Mutating a nanobody against a putative adhesin head protein

The target is a putative auto-transporter adhesin head GIN domain-containing protein from the Bacteroidota/Chlorobiota group.

Target sequence: MKRMIYFSAILYIAITSTSCIRPKIEGNYHVASVSRNLSDFSEIVSEGSCDVYYSYDSINRVSVEAEENIIPYIETSVHGNSLVIKTSNFKRLETHFPIKVYIGSPNITNVVLSGSGSITIDSLKTQNLTLLLKGSGNIDADAYSQFIKASITGSGDIYLSGHTSSGECNISGSGEINAYNFIQDTCFASISGSGSMNLQVIDYLNANISGSGEIYYIGNPVVNTHITGSGRIIHE

Starting nanobody, numbered sequentially along the chain: QLQLVESGGGLVQAGGSLRLSCTASGSPIGMGWFRQGPGKEREFVAYINVFYGTKYYADSVKGRFTISRDNAKNTLYLQMNSLKSEDTAVYYCAAGPPYEGGYAVWGKGTRVTVSS

Folding the sequences together gives this model.
Amino acid sequence: MKRMIYFSAILYIAITSTSCIRPKIEGNYHVASVSRNLSDFSEIVSEGSCDVYYSYDSINRVSVEAEENIIPYIETSVHGNSLVIKTSNFKRLETHFPIKVYIGSPNITNVVLSGSGSITIDSLKTQNLTLLLKGSGNIDADAYSQFIKASITGSGDIYLSGHTSSGECNISGSGEINAYNFIQDTCFASISGSGSMNLQVIDYLNANISGSGEIYYIGNPVVNTHITGSGRIIHE
Amino acid sequence: QLQLVESGGGLVQAGGSLRLSCTASGSPIGMGWFRQGPGKEREFVAYINVFYGTKYYADSVKGRFTISRDNAKNTLYLQMNSLKSEDTAVYYCAAGPPYEGGYAVWGKGTRVTVSS
Repeated sequence: MKRMIYFSAILYIAITSTSCIRPKIEGNYHVASVSRNLSDFSEIVSEGSCDVYYSYDSINRVSVEAEENIIPYIETSVHGNSLVIKTSNFKRLETHFPIKVYIGSPNITNVVLSGSGSITIDSLKTQNLTLLLKGSGNIDADAYSQFIKASITGSGDIYLSGHTSSGECNISGSGEINAYNFIQDTCFASISGSGSMNLQVIDYLNANISGSGEIYYIGNPVVNTHITGSGRIIHE
Repeated sequence: QLQLVESGGGLVQAGGSLRLSCTASGSPIGMGWFRQGPGKEREFVAYINVFYGTKYYADSVKGRFTISRDNAKNTLYLQMNSLKSEDTAVYYCAAGPPYEGGYAVWGKGTRVTVSS
């Protein structure tokens, strides 16, 4: 019985290993740009390794720029208010040029990046903005808002520039929030783990660290701090 | 109907320069240059996206060729410097529609001959 189970496990592993090999699609060097006709959206969700670029536009626009034989495997769809960008799970894509997705919209309130790709947000003005980074990718946002929530789960990086009246910055893991060029009137900052933050705060900073992370700030706010562990909060 | 007309080809000595032009009768978003040498398959040379500014080059021409666009004239350029004999080819301009499907329109081509 133990030998049969072991033999079955070995055979199962070999079969699943061969059946888990996804067909390779190698880019053909023929870069093209195609428009995607989609319903309205106010949220961006990018899953995978695409480079996503958002800028203001009075109408919704989505275009994909990639090698022409790669483009069909770049899925763009709207579910509710969310534009979802992902690559096919059934193909292994090998590209010679980056996969870029260009997004125009009058209003974006939520941005989610899951994976190793990037999202760049150029000059967004909005009331509320949520940036959520899950994984090892990067979000780079130039934003002006009354409220912002920037959260990292993992080891990726968020870069902020612009201004907010009230900011919430959270790291769960070892990622970084780089916001020395992002003016926050009030900031609530929290690190759980070993990540770091670089903040500019004007009026009030509430800073919490659980673990060994570090928060660096500039400005002359009233500061309330709480540290559990060996982390540090440093005025520069 | 989008139409593409290339010009600027000719005979040039190795190490020399040429500038190719491609005039479009419409306003395509992405445009490219391709080439086909004697006995070879057509190959990618360069790409430009006129709205977002993306430029890509084949490895064999990086640093020597520059793609650019004059939006007012709907004209695509390929500046070719430090030309080599292996750059001898018919050069084609191509453009795709703003929808799925790659390059739908090709010019008739312009010949570039690089002599030693």

All structures and binding effects described here are computed rather than measured.

Problem: Does the binder mutant Tyr56Phe/Tyr99Asn enhance binding to the target?

Solution: No, it reduces predicted binding, so the starting design remains the incumbent, the best so far. Position 56 loses a hydroxyl and position 99 an aromatic ring, but neither design docks reliably, and the two effects cannot be separated.

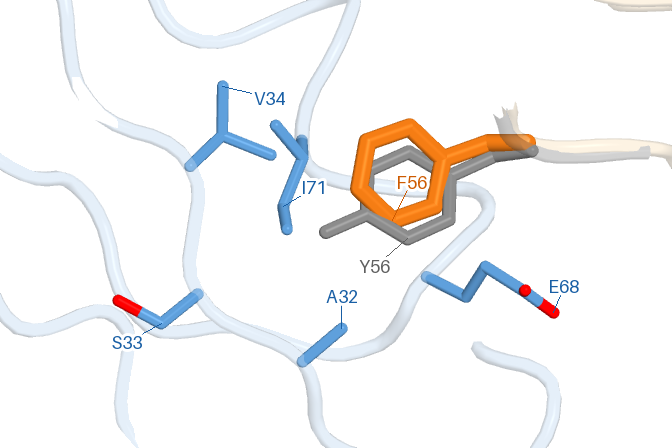
Tyr56Phe, with the old side chain gray, the new one orange, and target Ala32, Ser33, Val34, Glu68 and Ile71 blue. Here and below, any dashes link polar atoms that lie close in one sampled model; some don't hold up in repeat predictions, and the text doesn't count them.

Problem: Before I put Tyr47Asn on the order sheet, does it hurt binding?

Solution: Yes, modelled binding suffers. A small amide replaces a large aromatic side chain, though without a trustworthy complex no contact explains the loss.

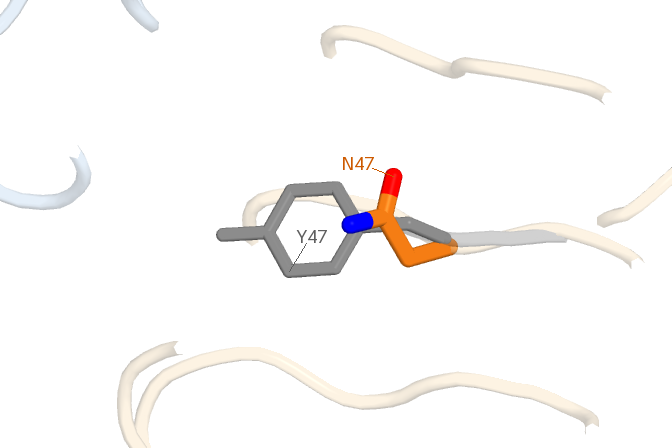
Tyr47Asn, with no target residue near enough to draw.

Problem: Is binding diminished in the Thr54Glu mutant?

Solution: Yes, it is predicted to diminish. The mutation adds length and negative charge, but the binder's placement stays uncertain, and so does the cause.

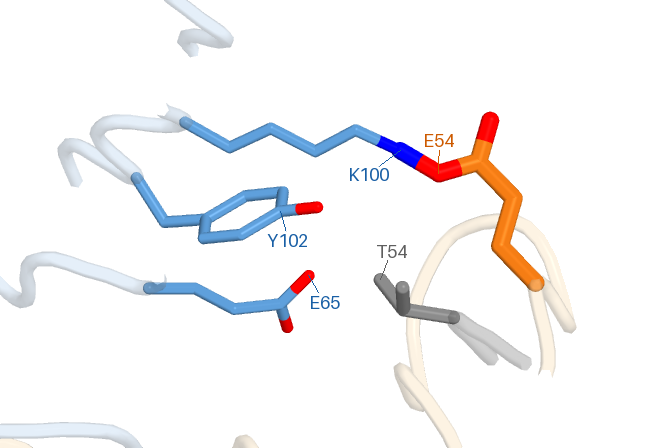
Thr54Glu beside target Glu65, Lys100 and Tyr102.

Problem: I need a binder at least as good as the incumbent. Does Tyr56Leu clear that bar?

Solution: No, its computed binding falls short. Leucine is hydrophobic but lacks tyrosine's ring and hydroxyl. There is no dependable interface to show whether either matters here.

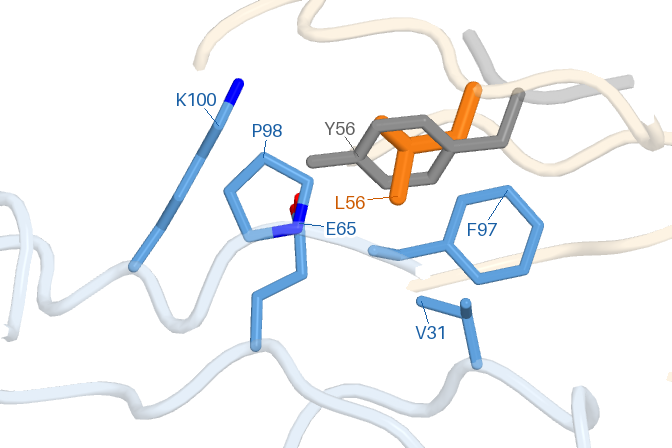
Tyr56Leu with target Val31, Phe97, Pro98 and Lys100.

Problem: Does the Ile29Leu mutant enhance binding?

Solution: Yes, predicted binding improves, and this mutant becomes the incumbent. Where the Ile29 design had no settled position, the binder now docks with Leu29 against Ser33 and Val34 on a target strand. Leucine branches one carbon farther from the backbone than isoleucine, which may let it fit the strand better.

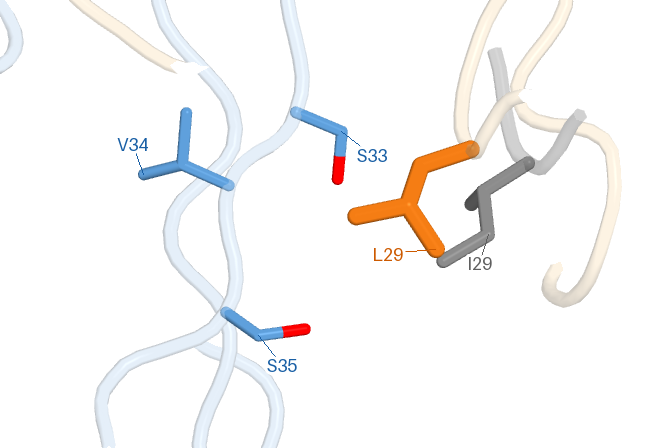
Ile29Leu alongside target Ser33, Val34 and Ser35.

Problem: Before I order Leu29Gln/Glu100Trp, does it hurt binding?

Solution: Yes, modelled binding suffers badly. In the incumbent, Leu29 rests on target Ser33 and Val34, while Glu100 has no lasting partner. The mutant has no reliable placement. Polar glutamine may spoil that packing, but the bulky tryptophan could also be responsible.

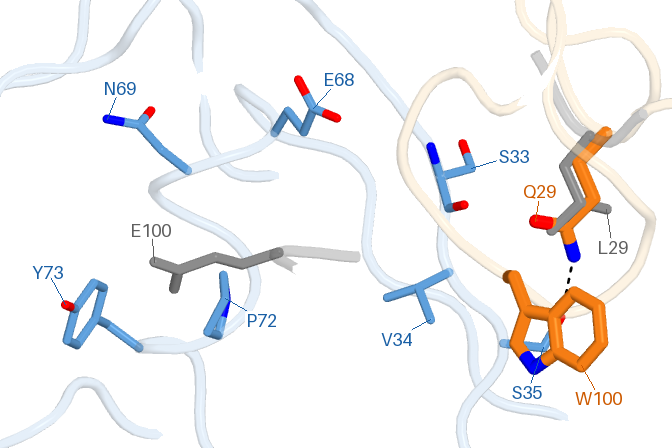
Leu29Gln/Glu100Trp with target Ser33, Val34, Ser35, Glu68 and Tyr73.

Problem: Is binding diminished in the Tyr56Trp mutant?

Solution: Yes, the prediction is a steep drop. The incumbent's Tyr56 nestles against target Val31, Phe97 and Pro98 and hydrogen-bonds to Lys100. With tryptophan, the docking becomes uncertain. Its larger ring system and missing hydroxyl may both suit this patch poorly.

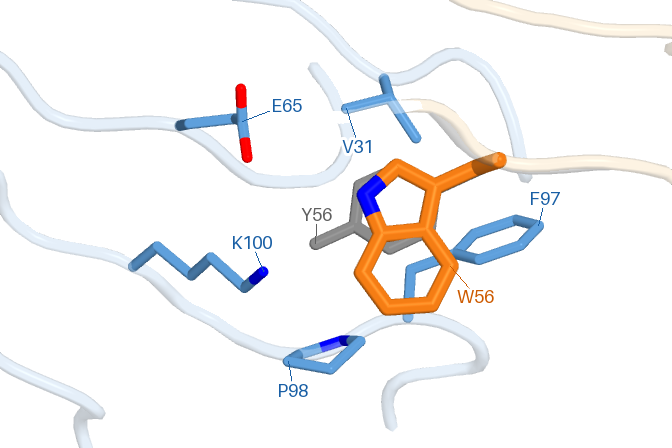
Tyr56Trp amid target Val31, Phe97, Pro98 and Lys100.

Problem: I need to match the incumbent or beat it. Does Asn49Phe manage that?

Solution: No, its expected binding falls far short. Binder Asn49 hydrogen-bonds to target Glu65, whereas the mutant finds no convincing position. Phenylalanine cannot donate that bond, and a nonpolar ring is probably a poor neighbour for the carboxylate.

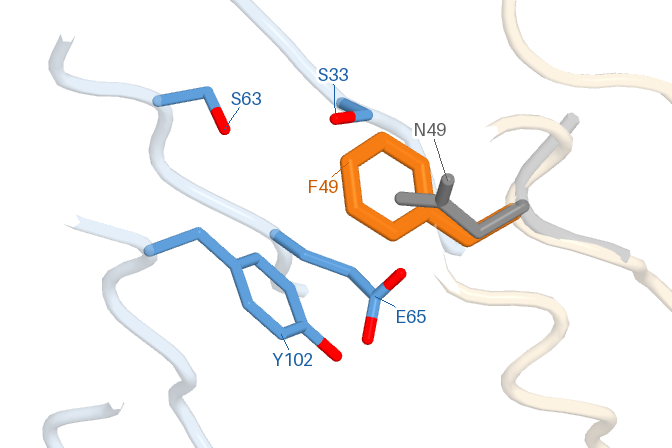
Asn49Phe near target Ser33, Ser63, Glu65 and Tyr102.

Problem: Does the Tyr52His mutant enhance binding?

Solution: No, it sharply reduces predicted binding. Binder Tyr52 lies against target Tyr102, and with histidine the complex is no longer well defined. The smaller, more polar ring may offer too little surface for this aromatic pairing.

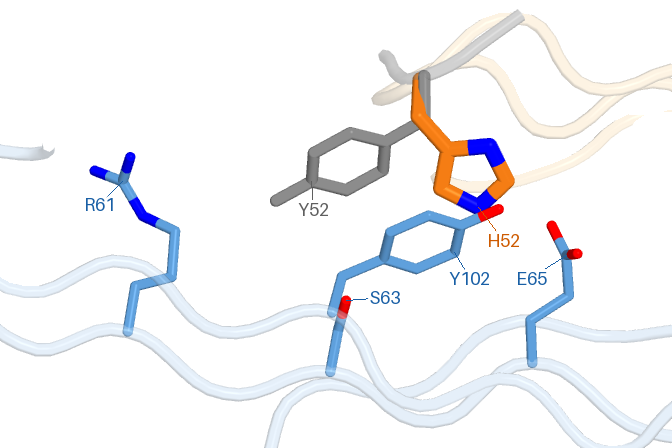
Tyr52His with target Arg61, Ser63, Glu65 and Tyr102.

Problem: Before Tyr56Phe goes on the order sheet by itself, does it hurt binding?

Solution: Yes, computed binding suffers greatly, and the docking turns unreliable. Phenylalanine keeps the ring that met target Val31, Phe97 and Pro98 and removes only the hydroxyl. This suggests that hydrogen bonding, here to target Lys100, matters alongside the packing.

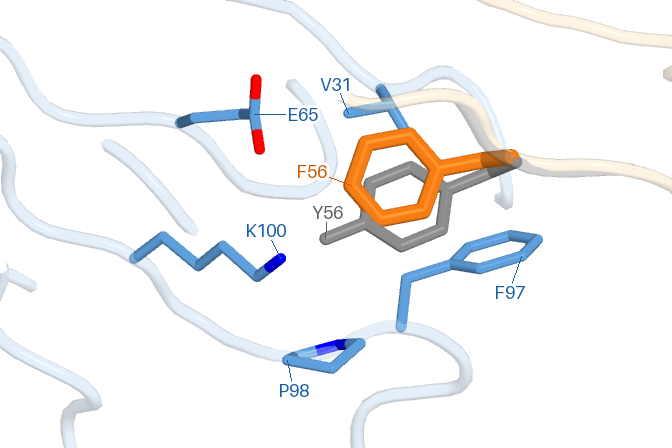
Tyr56Phe beside target Val31, Glu65, Phe97 and Lys100.

Problem: Is binding diminished in the Tyr56Asn mutant?

Solution: Yes, predicted binding is greatly diminished, with no clear binding arrangement left. Asparagine can form hydrogen bonds, but is probably too short to cover target Val31, Phe97 and Pro98 and reach Lys100 as tyrosine does.

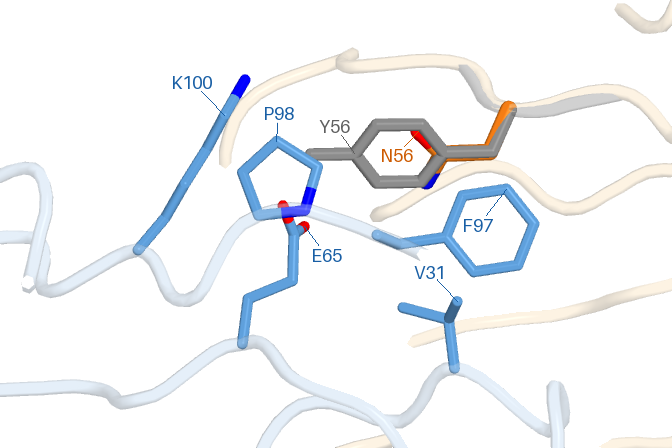
Tyr56Asn near target Val31, Phe97, Pro98 and Lys100.

Problem: I need something no worse than the incumbent. Does Pro98Leu clear that bar?

Solution: Yes, it roughly matches it in modelled binding, though the mutation is not carried forward. Binder Pro98 only grazes target Ser33 and Val34, and leucine makes no persistent contact. The binder shifts, so that its Glu100 gains a salt bridge to target Arg36 while its Thr54 stops packing against target Glu65. These changes may offset each other.

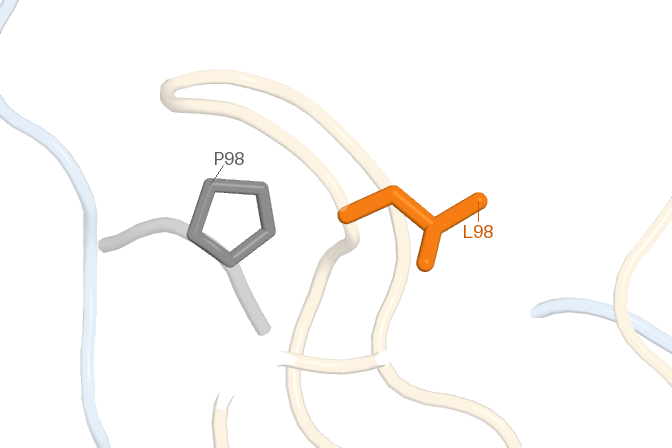
Pro98Leu, with no target residue within drawing range.

Problem: Does the Gly96Phe mutant enhance binding?

Solution: No, expected binding is much weaker. Binder Gly96 has no consistent contact with the target, yet phenylalanine leaves the whole placement in doubt. A large ring may crowd the interface or distort the binder's loop, but the contacts do not establish either.

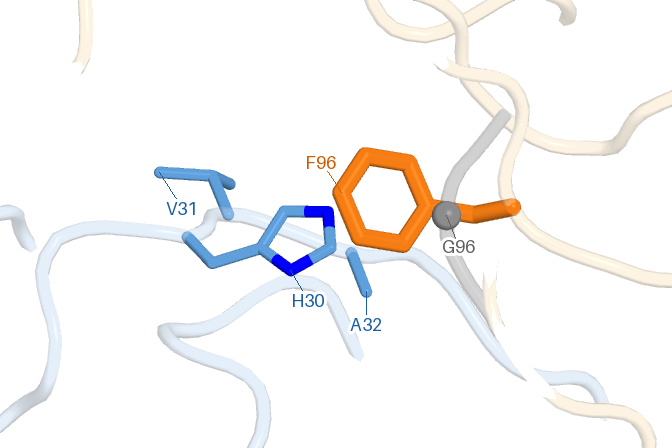
Gly96Phe alongside target His30, Val31 and Ala32.

Problem: Before I order Tyr47Arg, does it hurt binding?

Solution: Yes, predicted binding suffers severely. The incumbent's Tyr47 covers target Val31, Ala32 and Glu65 and hydrogen-bonds to that glutamate. Arginine could in principle pair with the acid, but no credible complex emerges. A flexible, charged chain seems a poor substitute for the flat ring.

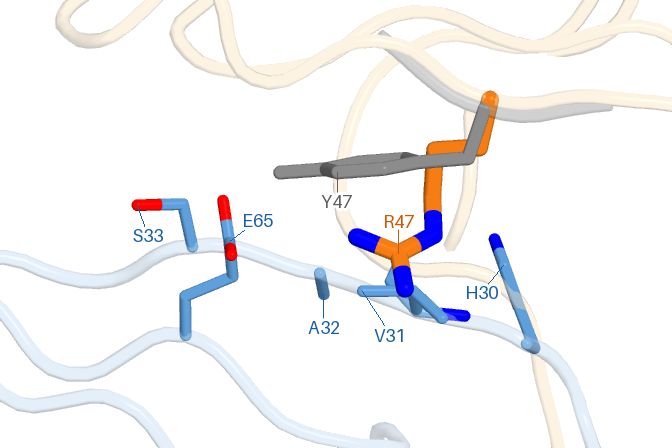
Tyr47Arg with target Val31, Ala32, Ser33 and Glu65.

Problem: Is binding diminished by Tyr47Asn now that the binder carries Leu29?

Solution: Yes, computed binding falls steeply and the docking becomes ambiguous. Asparagine probably cannot span target Val31, Ala32 and Glu65 as tyrosine does. As with arginine, the ability to hydrogen-bond appears insufficient without the ring.

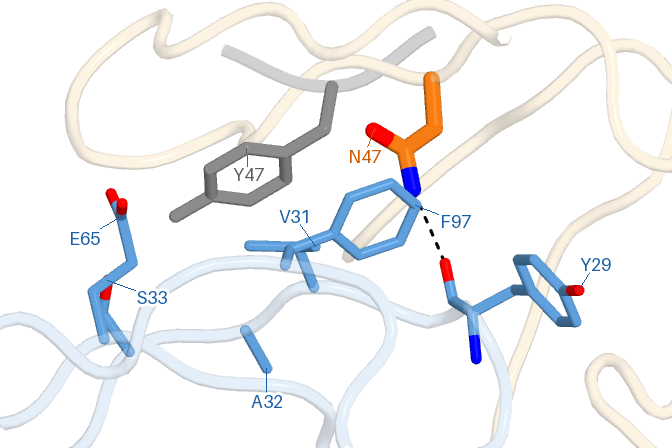
Tyr47Asn near target Val31, Ala32, Glu65 and Phe97.

Problem: I need a binder that at least equals the incumbent. Does Tyr56Glu/Gly96Arg qualify?

Solution: No, it falls far short in predicted binding and has no settled position. It gives up the tyrosine that engaged target Val31, Phe97, Pro98 and Lys100, and adds a long cation where glycine had no regular partner. Other replacements of Tyr56 do comparable harm alone, so the arginine's share is unknown.

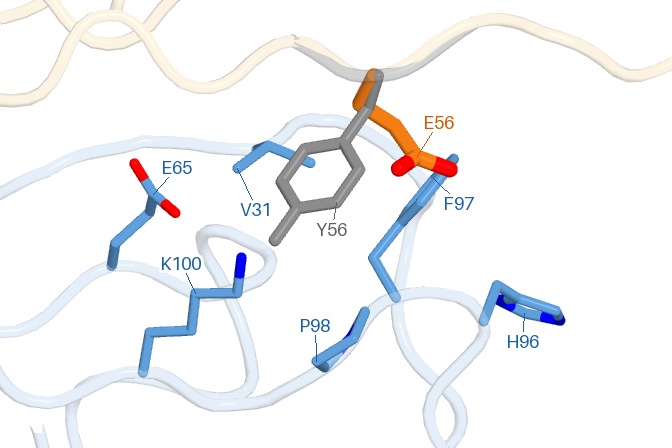
Tyr56Glu amid target Val31, Glu65, Phe97 and Lys100.

Problem: Does the Phe51Glu/Gly96Asp mutant enhance binding?

Solution: Yes, it greatly enhances predicted binding and becomes the incumbent. Neither original residue holds a steady contact. Now binder Glu51 forms a salt bridge with target Arg61, while binder Asp96 sits against target Ala32 and Ser33 and hydrogen-bonds to the Ser33 backbone. Carboxylates suit both an arginine and an exposed backbone NH, so either mutation could drive the gain, and neither is tested alone.

Other contacts adjust too. Binder Phe44 gains packing on target Val31, binder Tyr47 leaves target Glu65 to bond with the Ser33 backbone, and binder Thr54 trades packing on Glu65 for a hydrogen bond to it.

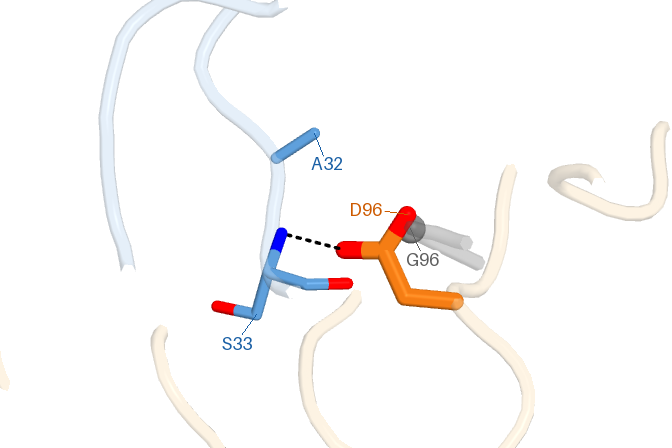
Gly96Asp beside target Ala32 and Ser33.

The best design overall carries Ile29Leu/Phe51Glu/Gly96Asp. Its interface is confidently modelled, and it is predicted to bind far better than the start.

Final sequence: QLQLVESGGGLVQAGGSLRLSCTASGSPLGMGWFRQGPGKEREFVAYINVEYGTKYYADSVKGRFTISRDNAKNTLYLQMNSLKSEDTAVYYCAADPPYEGGYAVWGKGTRVTVSS

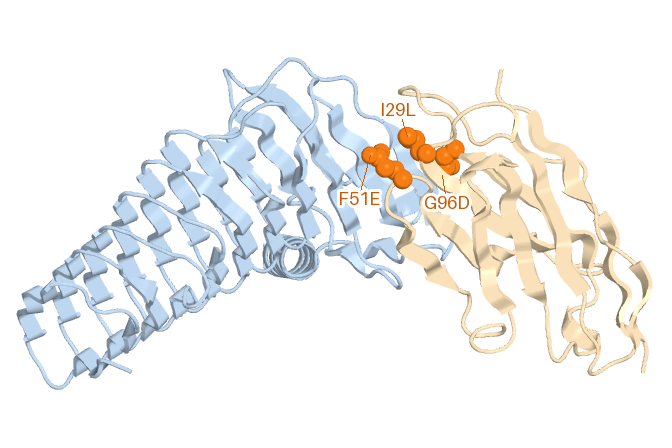
The final complex, with the target pale blue, the binder pale orange and the Ile29Leu/Phe51Glu/Gly96Asp side chains as orange spheres.

The predictions favor a binder that covers the target strand from Val31 to Ser35, using leucine at binder position 29 and tyrosine at 47. They also favor Glu51 and Asp96 as a pair, one meeting target Arg61 and the other the Ser33 backbone. Binder position 56 prefers tyrosine to every alternative tried, apparently for both ring and hydroxyl: in the final model it lies on target Val31, Glu65 and Phe97 and hydrogen-bonds to Glu65. The binder's small polar Asn49 and Thr54 bond to the same glutamate, and its Tyr52 supplies an aromatic partner for target Tyr102.

Less tested are binder Phe34, Phe44 and Trp106, which gather around target His30, and binder Glu100, which lies along target Ser35 to Asn37. The predictions argue against replacing the binder's tyrosines at 47, 52 and 56, even with another aromatic at the latter two, and against phenylalanine at 49 or 96. Glutamate at 54 is also disfavored, though it is tried only in the starting design.